# A nanobody interface with CD209 antigen-like protein E

The target was CD209 antigen-like protein E from Ovalentaria: CDFFLFLELLCPTHWRYFKTKCYFVSTVKKNWTESRRACISEGADLVIINNHEEQSFVHGMLHKDQNAWIGLTDSLTEGVWMWVDKTPVTKSYWLPGQPNNYRGQDCGEMVQTDSGGKWNDDGCFSQQLWICEK

The starting nanobody, numbered sequentially along the chain: QVQLQESGGGLVQPGGSLRLSCSASGSISSFHALGWYRQALGKQRELVANITSKGKIFYIDSVKGRFTISRDNAKNMVYLQMNSLKPEDTAVYFCNAIMESPEDPGLDEAYWGQGTQVTVSS

Here is the predicted structure of the unmutated complex.
């Protein structure tokens, strides 16, 4: 149906449409802060995940060997994980035992497991792919 | 730089009420988020209540229905009304503001007050 093709064309080239939003996965790696700045330069921000449908879609954008930054950090208030829109985490998809260290500044990433995508905490200076939403 | 100052703490009996106030030196309408955190002796600081620039409000479960966060942009004040206080609410309460970093746009920066002691004891 042409209507559904029209919705997919609402996103810029190389962005994928899902449920009224556009998503982008980078092809290069940057630390969390530079990844966020890259999203903001496109009028977006790092991806926020509030429910299972969003988790599944975002996970599905990555190849099986790819990890990527998501819009999650405890660097502003150590030990308190917040999304880039300054809301706290409510529904979470952490790997078992994560987050496990609240010394220093940590950031959230989507990682691949045998049972699907999960979140892991990593040092914010690590180089990763990233995912934007707008 | 933004400065935050809390007031209104004190000693109260269980079941009592306190209203915490936080004054800001800059306009609070420009902040991305405003919040209240608390830290009990020997524990890590925890979020209590948060309000975003878009008006979304969050409370931790242990205070829902008892605490209310609000702000008055004209007076540059953030408030926490605390009702039905319990001994487990005893802590130093901190006002928090998050805004875009003036030195590095696209990054966020957190500002904290000095804290005000709330003690709930019989």
């Amino acid at each position: 149906c042409d209507f559904f093709l029209f919705l997919e064309l609402l996103c810029p080239t190389h962005w994928r449409y899902f449920k009224t939003k556009c998503y982008f996965v980078s092809t290069v790696k940057k630390n969390w802060t530079e990844s966020r700045r890259a999203c903001i330069s496109e009028g977006a921000d790092l991806v926020i995940i509030n429910n299972h449908e969003e988790q599944s879609f975002v996970h599905g954008m990555l190849h099986k060997d790819q990890n990527a930054w998501i819009g999650l950090t405890d660097s502003l208030t150590e030990g308190v994980w917040m999304w880039v829109d300054k809301t706290p985490v409510t529904k979470s998809y952490w790997l078992p035992g994560q987050p496990n260290n609240y010394r220093g500044q940590d950031c959230g990433e989507m990682v691949q497991t045998d049972s699907g995508g999960k979140w892991n905490d990593d040092g914010c200076f690590s180089q990763q792919l990233w995912i934007c939403e707008k | 730089q933004v400065q935050l100052q809390e007031s209104g703490g004190g000693l109260v009996q269980p079941g009592g009420s306190l209203r915490l106030s936080c004054s800001a030196s800059g306009s609070i309408s420009s902040f991305h988020a405003l919040g209240w955190y608390r830290q009990a002796l020997g524990k890590q600081r925890e979020l209590v209540a948060n309000i975003t620039s878009k008006g979304k409000i969050f409370y931790i479960d242990s205070v829902k229905g008892r605490f209310t966060i609000s702000r008055d942009n004209a007076k540059n004040m953030v408030y926490l009304q605390m009702n039905s206080l319990k001994p487990e609410d005893t802590a130093v309460y901190f006002c928090n503001a998050i805004m875009e970093s003036p030195e590095d746009p696209g990054l966020d920066e957190a500002y904290w007050g000095q804290g005000t002691q709330v003690t709930v004891s019989s």

All structures and outcomes here were computed, and binding was never measured.

## CDR3, CDR2 and the target's basic residues

The first variant, D104→K/D108→M, replaced two CDR3 aspartates: D104 formed a salt bridge with target R37, and D108 with target R36 and K86. It came out far behind the starting design in the prediction, with no reliable pose. Stripping acids from beside a basic patch while adding a lysine was the likely cause.

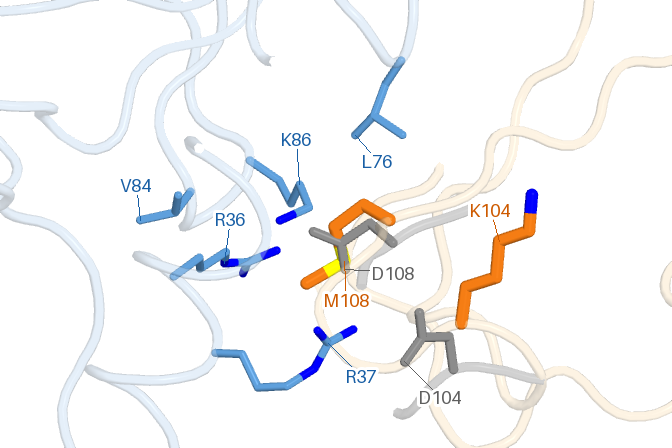
D104→K/D108→M overlaid on the earlier pose near target R36, R37 and K86, with old side chains gray, new ones orange and target residues blue. Dashes in these pictures mark polar contacts in a single prediction; the discussion ignores those that don't recur across predictions.

N96→Y/L107→K changed two CDR3 residues, the first grazing target T77 and the second resting against target T33. The predicted effect was strongly negative, and the nanobody could not be placed with confidence. Tyrosine's bulk or lysine's charge might have been responsible.

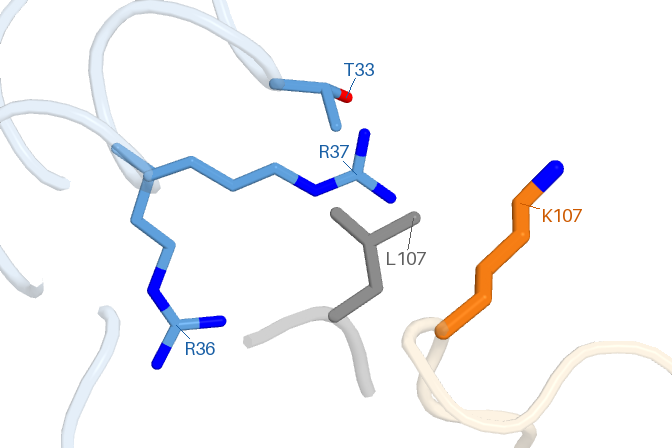
L107→K beside target T33, R36 and R37.

A33→S/N50→Q altered two contacts with target K86: A33 in CDR1 lay against it, and N50 in CDR2 hydrogen-bonded to its backbone. The modelled interface deteriorated sharply, leaving the pose uncertain. Glutamine may have been too long for that bond, though the serine could also have contributed.

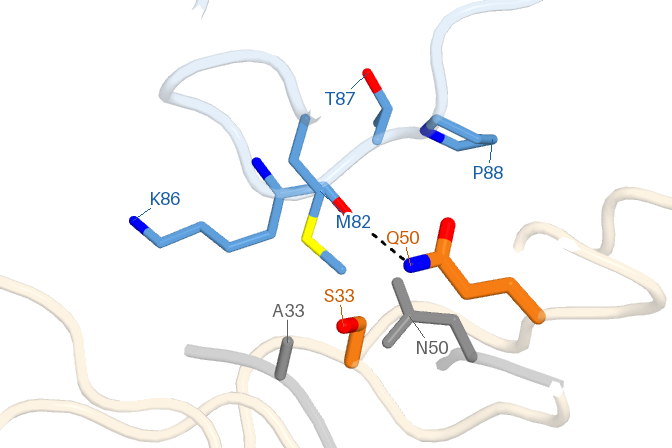
A33→S/N50→Q near target M82, K86, T87 and P88.

In T52→I/D108→A, the CDR2 threonine had touched target K86, while the aspartate had paired with target R36 and K86. This variant was predicted to diminish binding greatly. No dependable pose emerged, plausibly because alanine cannot form salt bridges.

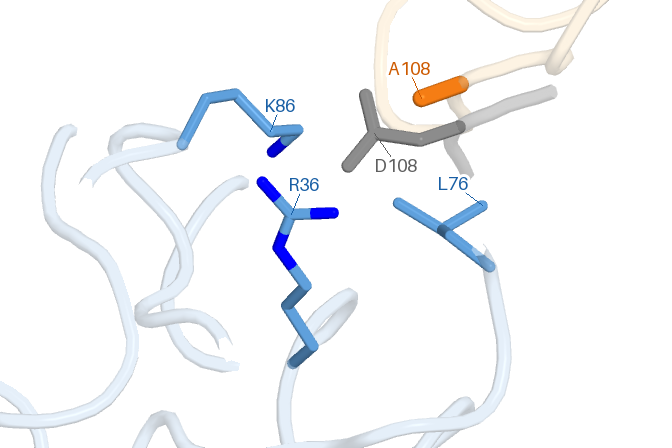
D108→A overlaid on the earlier pose, with target R36, L76 and K86.

P105→Q replaced a CDR3 proline that only brushed target R37. The prediction was essentially unchanged. Glutamine made the same glancing contact, apparently adding nothing.

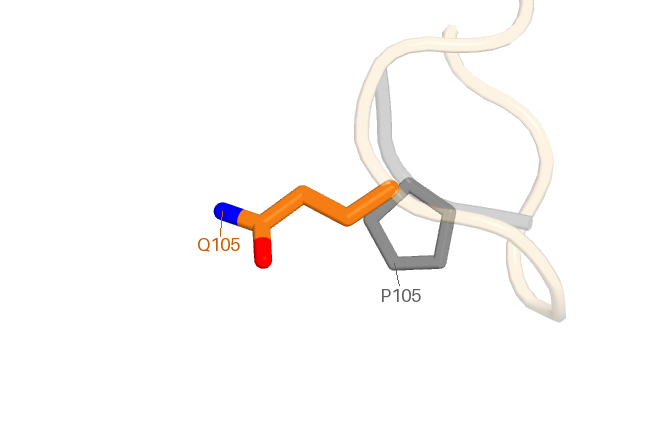
P105→Q, with no target residue near enough to draw.

K56→Y/D108→Q changed a CDR2 lysine lying against target T87 and the aspartate bridging target R36 and K86. It fell far behind in the prediction and gave no trustworthy pose. A neutral amide probably could not stand in for the acid, although the tyrosine's share was unknown. The starting sequence remained the working design.

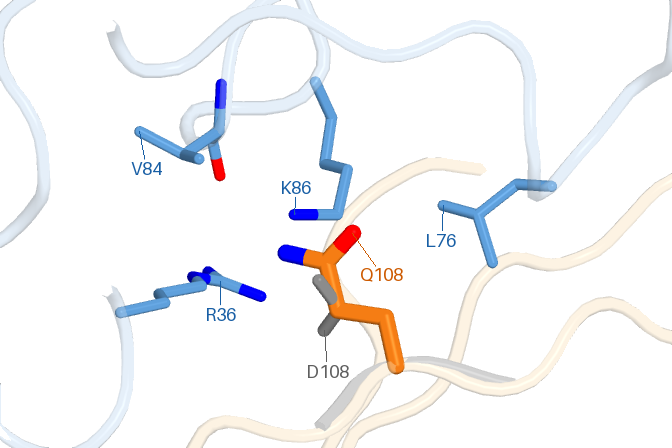
D108→Q overlaid on the earlier pose, with target R36, L76 and K86.

L107→V/D108→E shortened the leucine against target T33 and lengthened the acid paired with target R36 and K86. The modelled interface improved, and this became the working design. E108 kept both salt bridges and the contact with target L76, while V107 only skimmed target T33 and R37. Framework R45 also gained a salt bridge with target E78. Glutamate may have delivered the charge at a better reach, but neither edit was tested alone.

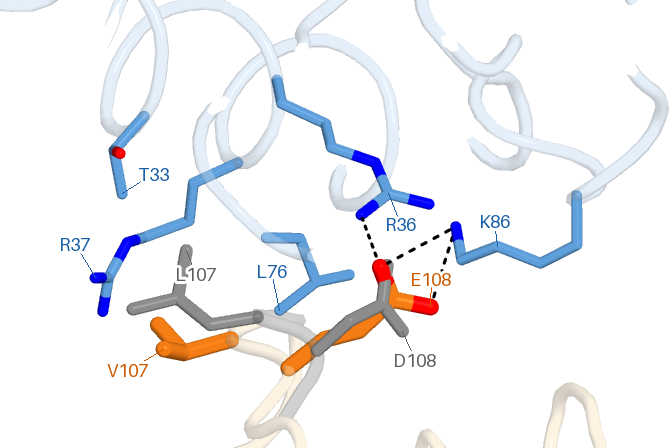
L107→V/D108→E among target T33, R36, R37, L76 and K86.

## CDR1 and CDR2 along the target's D85–P88 loop

F58→W enlarged a CDR2 ring that sat against target T87 and P88. The predicted effect was neutral, and the edit was not kept. Tryptophan touched only P88 of that pair. Framework Y37 gained a hydrogen bond to target T77, perhaps offsetting the loss of the R45 bridge and of binder A110's contact with target L76.

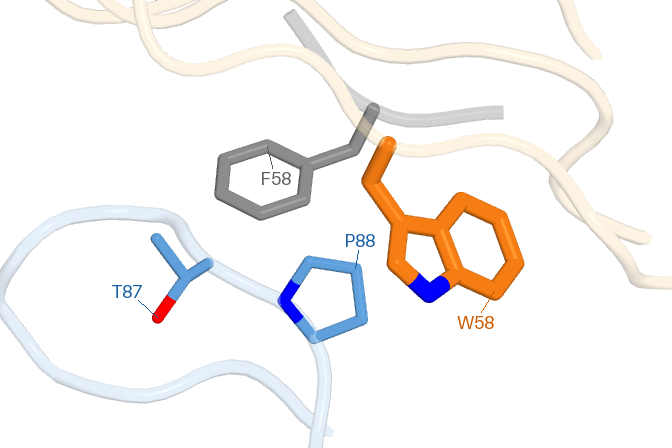
F58→W beside target T87 and P88.

H32→E/T52→E put acids where CDR1 H32 grazed target K86 and CDR2 T52 leaned on it. Predicted binding was greatly diminished, with no reliable placement. Target K86 already paired with binder E108, and the extra acids may have been repelled by neighboring target D85.

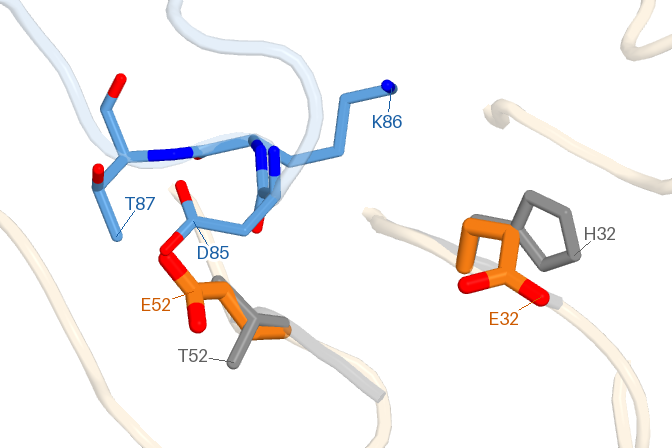
H32→E/T52→E overlaid on the earlier pose, with target D85, K86 and T87.

H32→Y/T52→R changed the same two neighbors of target K86 and came out behind in the prediction. Y32 still barely reached the lysine, while R52 hydrogen-bonded to the backbone of target D85. However, framework Y37 lost its contacts with target T77 and V80, and the R45 bridge disappeared, suggesting that the larger side chains had shifted the nanobody.

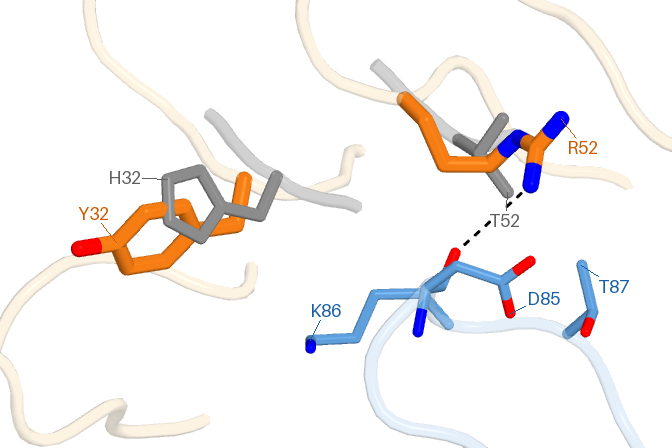
H32→Y/T52→R near target D85, K86 and T87.

H32→V alone replaced the histidine at the edge of target K86. It came out level in the prediction and was set aside. Valine sat more snugly on the lysine and the backbone of binder G106 hydrogen-bonded to target R36, but the R45 bridge was lost, possibly cancelling those gains.

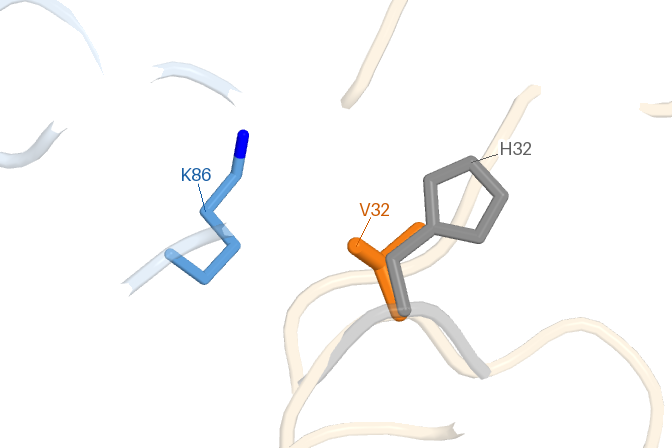
H32→V beside target K86.

## CDR3 against the target helix

G106→A added a methyl group to a CDR3 residue that scarcely reached target I40. The predicted effect was positive, and the edit joined the working design. A106 nestled against target R36 and R37, and binder P105 settled onto target I40, although the R45 bridge was lost. The methyl probably filled a small gap and may also have stiffened the loop.

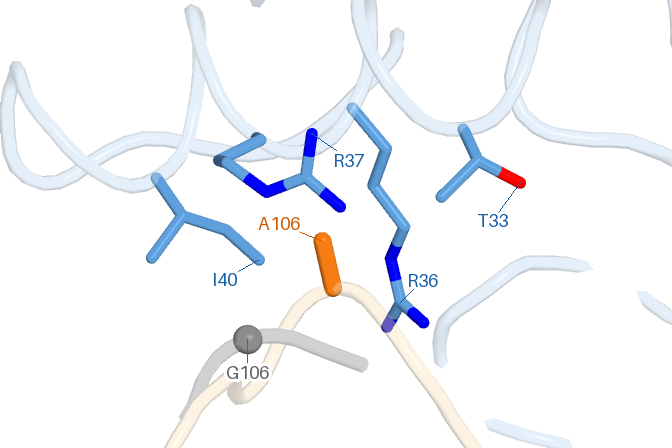
G106→A beside target T33, R36, R37 and I40.

A106→M/E109→D enlarged that alanine against target R36 and R37 and shortened a CDR3 acid that brushed target L76. The modelled interface deteriorated badly. M106 touched target R37 and I40 but not R36, binder P105 left target I40, and D109 stayed peripheral. Methionine probably crowded the loop, though its effect was not isolated.

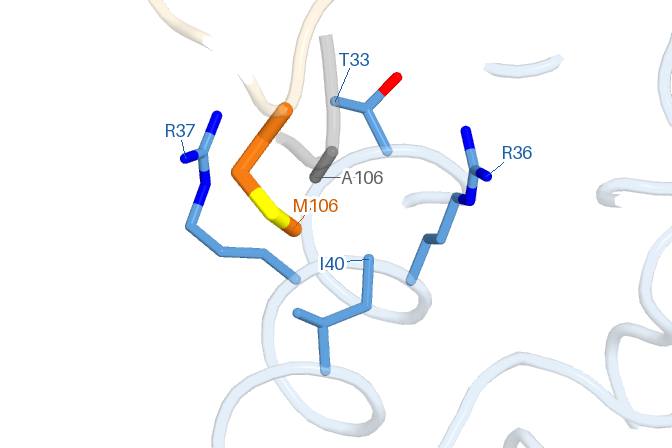
A106→M beside target T33, R36, R37 and I40.

## Packing around target L76, K86 and P88

H32→V/F58→W combined two earlier edits, at residues then resting on target K86 and P88, respectively. The pair came out ahead in the prediction and was carried forward. V32 and W58 kept the same partners, so the contacts did not explain the gain. Each edit had been neutral alone before A106 was present, so either their pairing or that new background could have mattered.

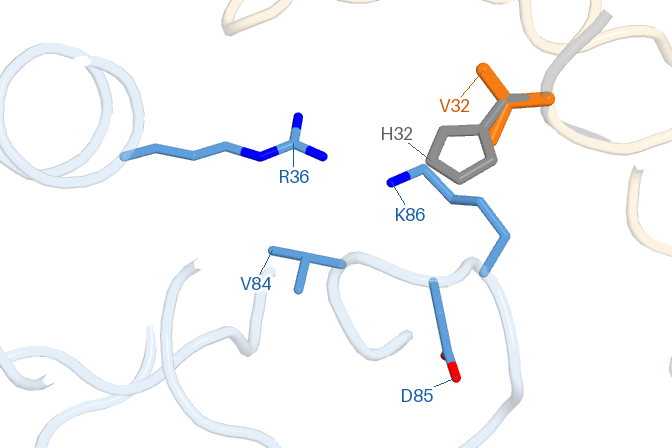
H32→V near target R36, V84, D85 and K86.

M99→R changed a CDR3 residue with no consistent target contact. Predicted binding held steady, and the working design kept methionine. Arginine found no lasting partner either, which probably explained the indifference.

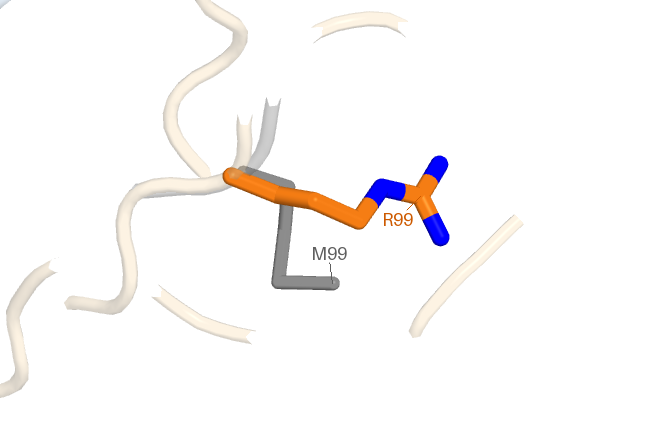
M99→R, with no target residue near enough to draw.

A110→P replaced a CDR3 alanine in slight contact with target L76. The modelled interface neither improved nor deteriorated, so alanine stayed. Proline touched the leucine just as lightly, and the loop seemed to tolerate its rigidity.

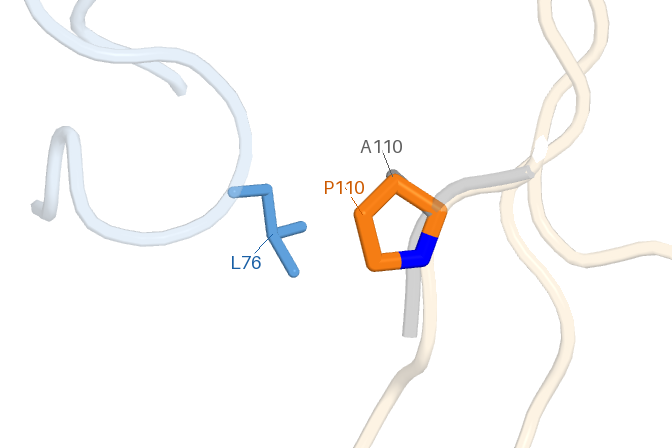
A110→P beside target L76.

I98→L/D104→K altered a CDR3 isoleucine lying against target L76 and K86, and the aspartate paired with target R37. The predicted effect was strongly negative. L98 kept both partners, but K104 put a positive charge near target R37, and binder A106 lost contact with that arginine. Repulsion was the likelier cause, although leucine's shape could not be excluded.

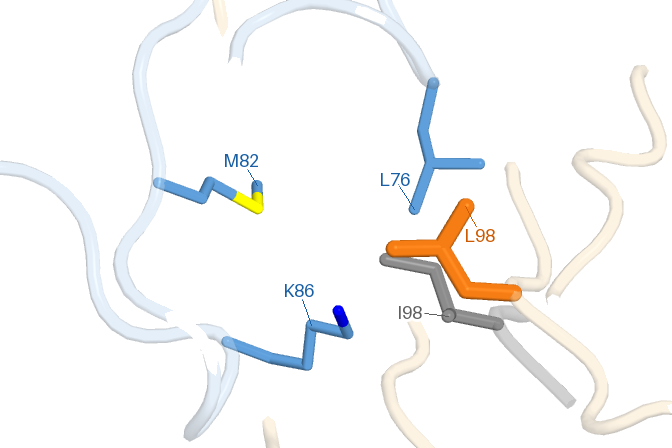
I98→L among target L76, M82 and K86.

## What the target wants from a binder

The best design carried H32→V/F58→W/G106→A/L107→V/D108→E and came out far ahead of the start, with a confidently predicted interface.

Its sequence: QVQLQESGGGLVQPGGSLRLSCSASGSISSFVALGWYRQALGKQRELVANITSKGKIWYIDSVKGRFTISRDNAKNMVYLQMNSLKPEDTAVYFCNAIMESPEDPAVEEAYWGQGTQVTVSS

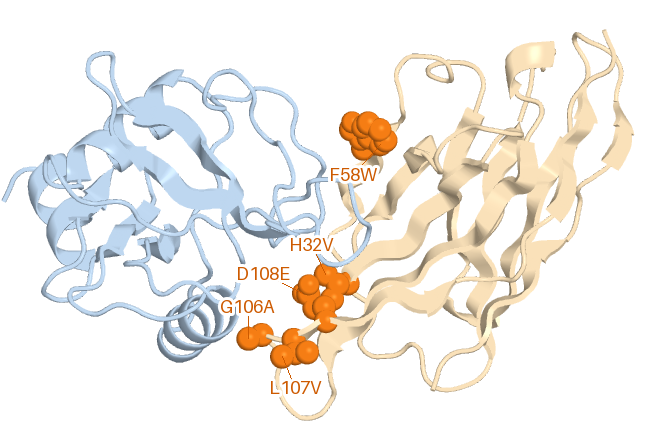
The whole final complex, with the target pale blue, the binder pale orange and side chains that differ from the start as orange spheres.

The predictions favored acids at binder positions 104 and 108: aspartate facing target R37, and glutamate bridging target R36 and K86. Between them, a small alanine at 106 fitted against the helix, with binder P105 on target I40.

Target K86 was the hub, surrounded by the binder's uncharged V32, A33, T52 and I98, with N50 bonding to its backbone. Nearby, binder K56 paired with target D85. Hydrophobic and aromatic side chains completed the surface: binder L47 and W58 on target P88, and binder Y37 and W112 on target T77.

The predictions disfavored every variant that removed the acid at 104 or 108. They also disfavored those with larger or charged residues at 52, glutamine at 50, methionine at 106 or lysine at 107. All of these came paired with another edit, so the individual cautions remain inferences. Single edits at the peripheral positions 99 and 110 made little predicted difference.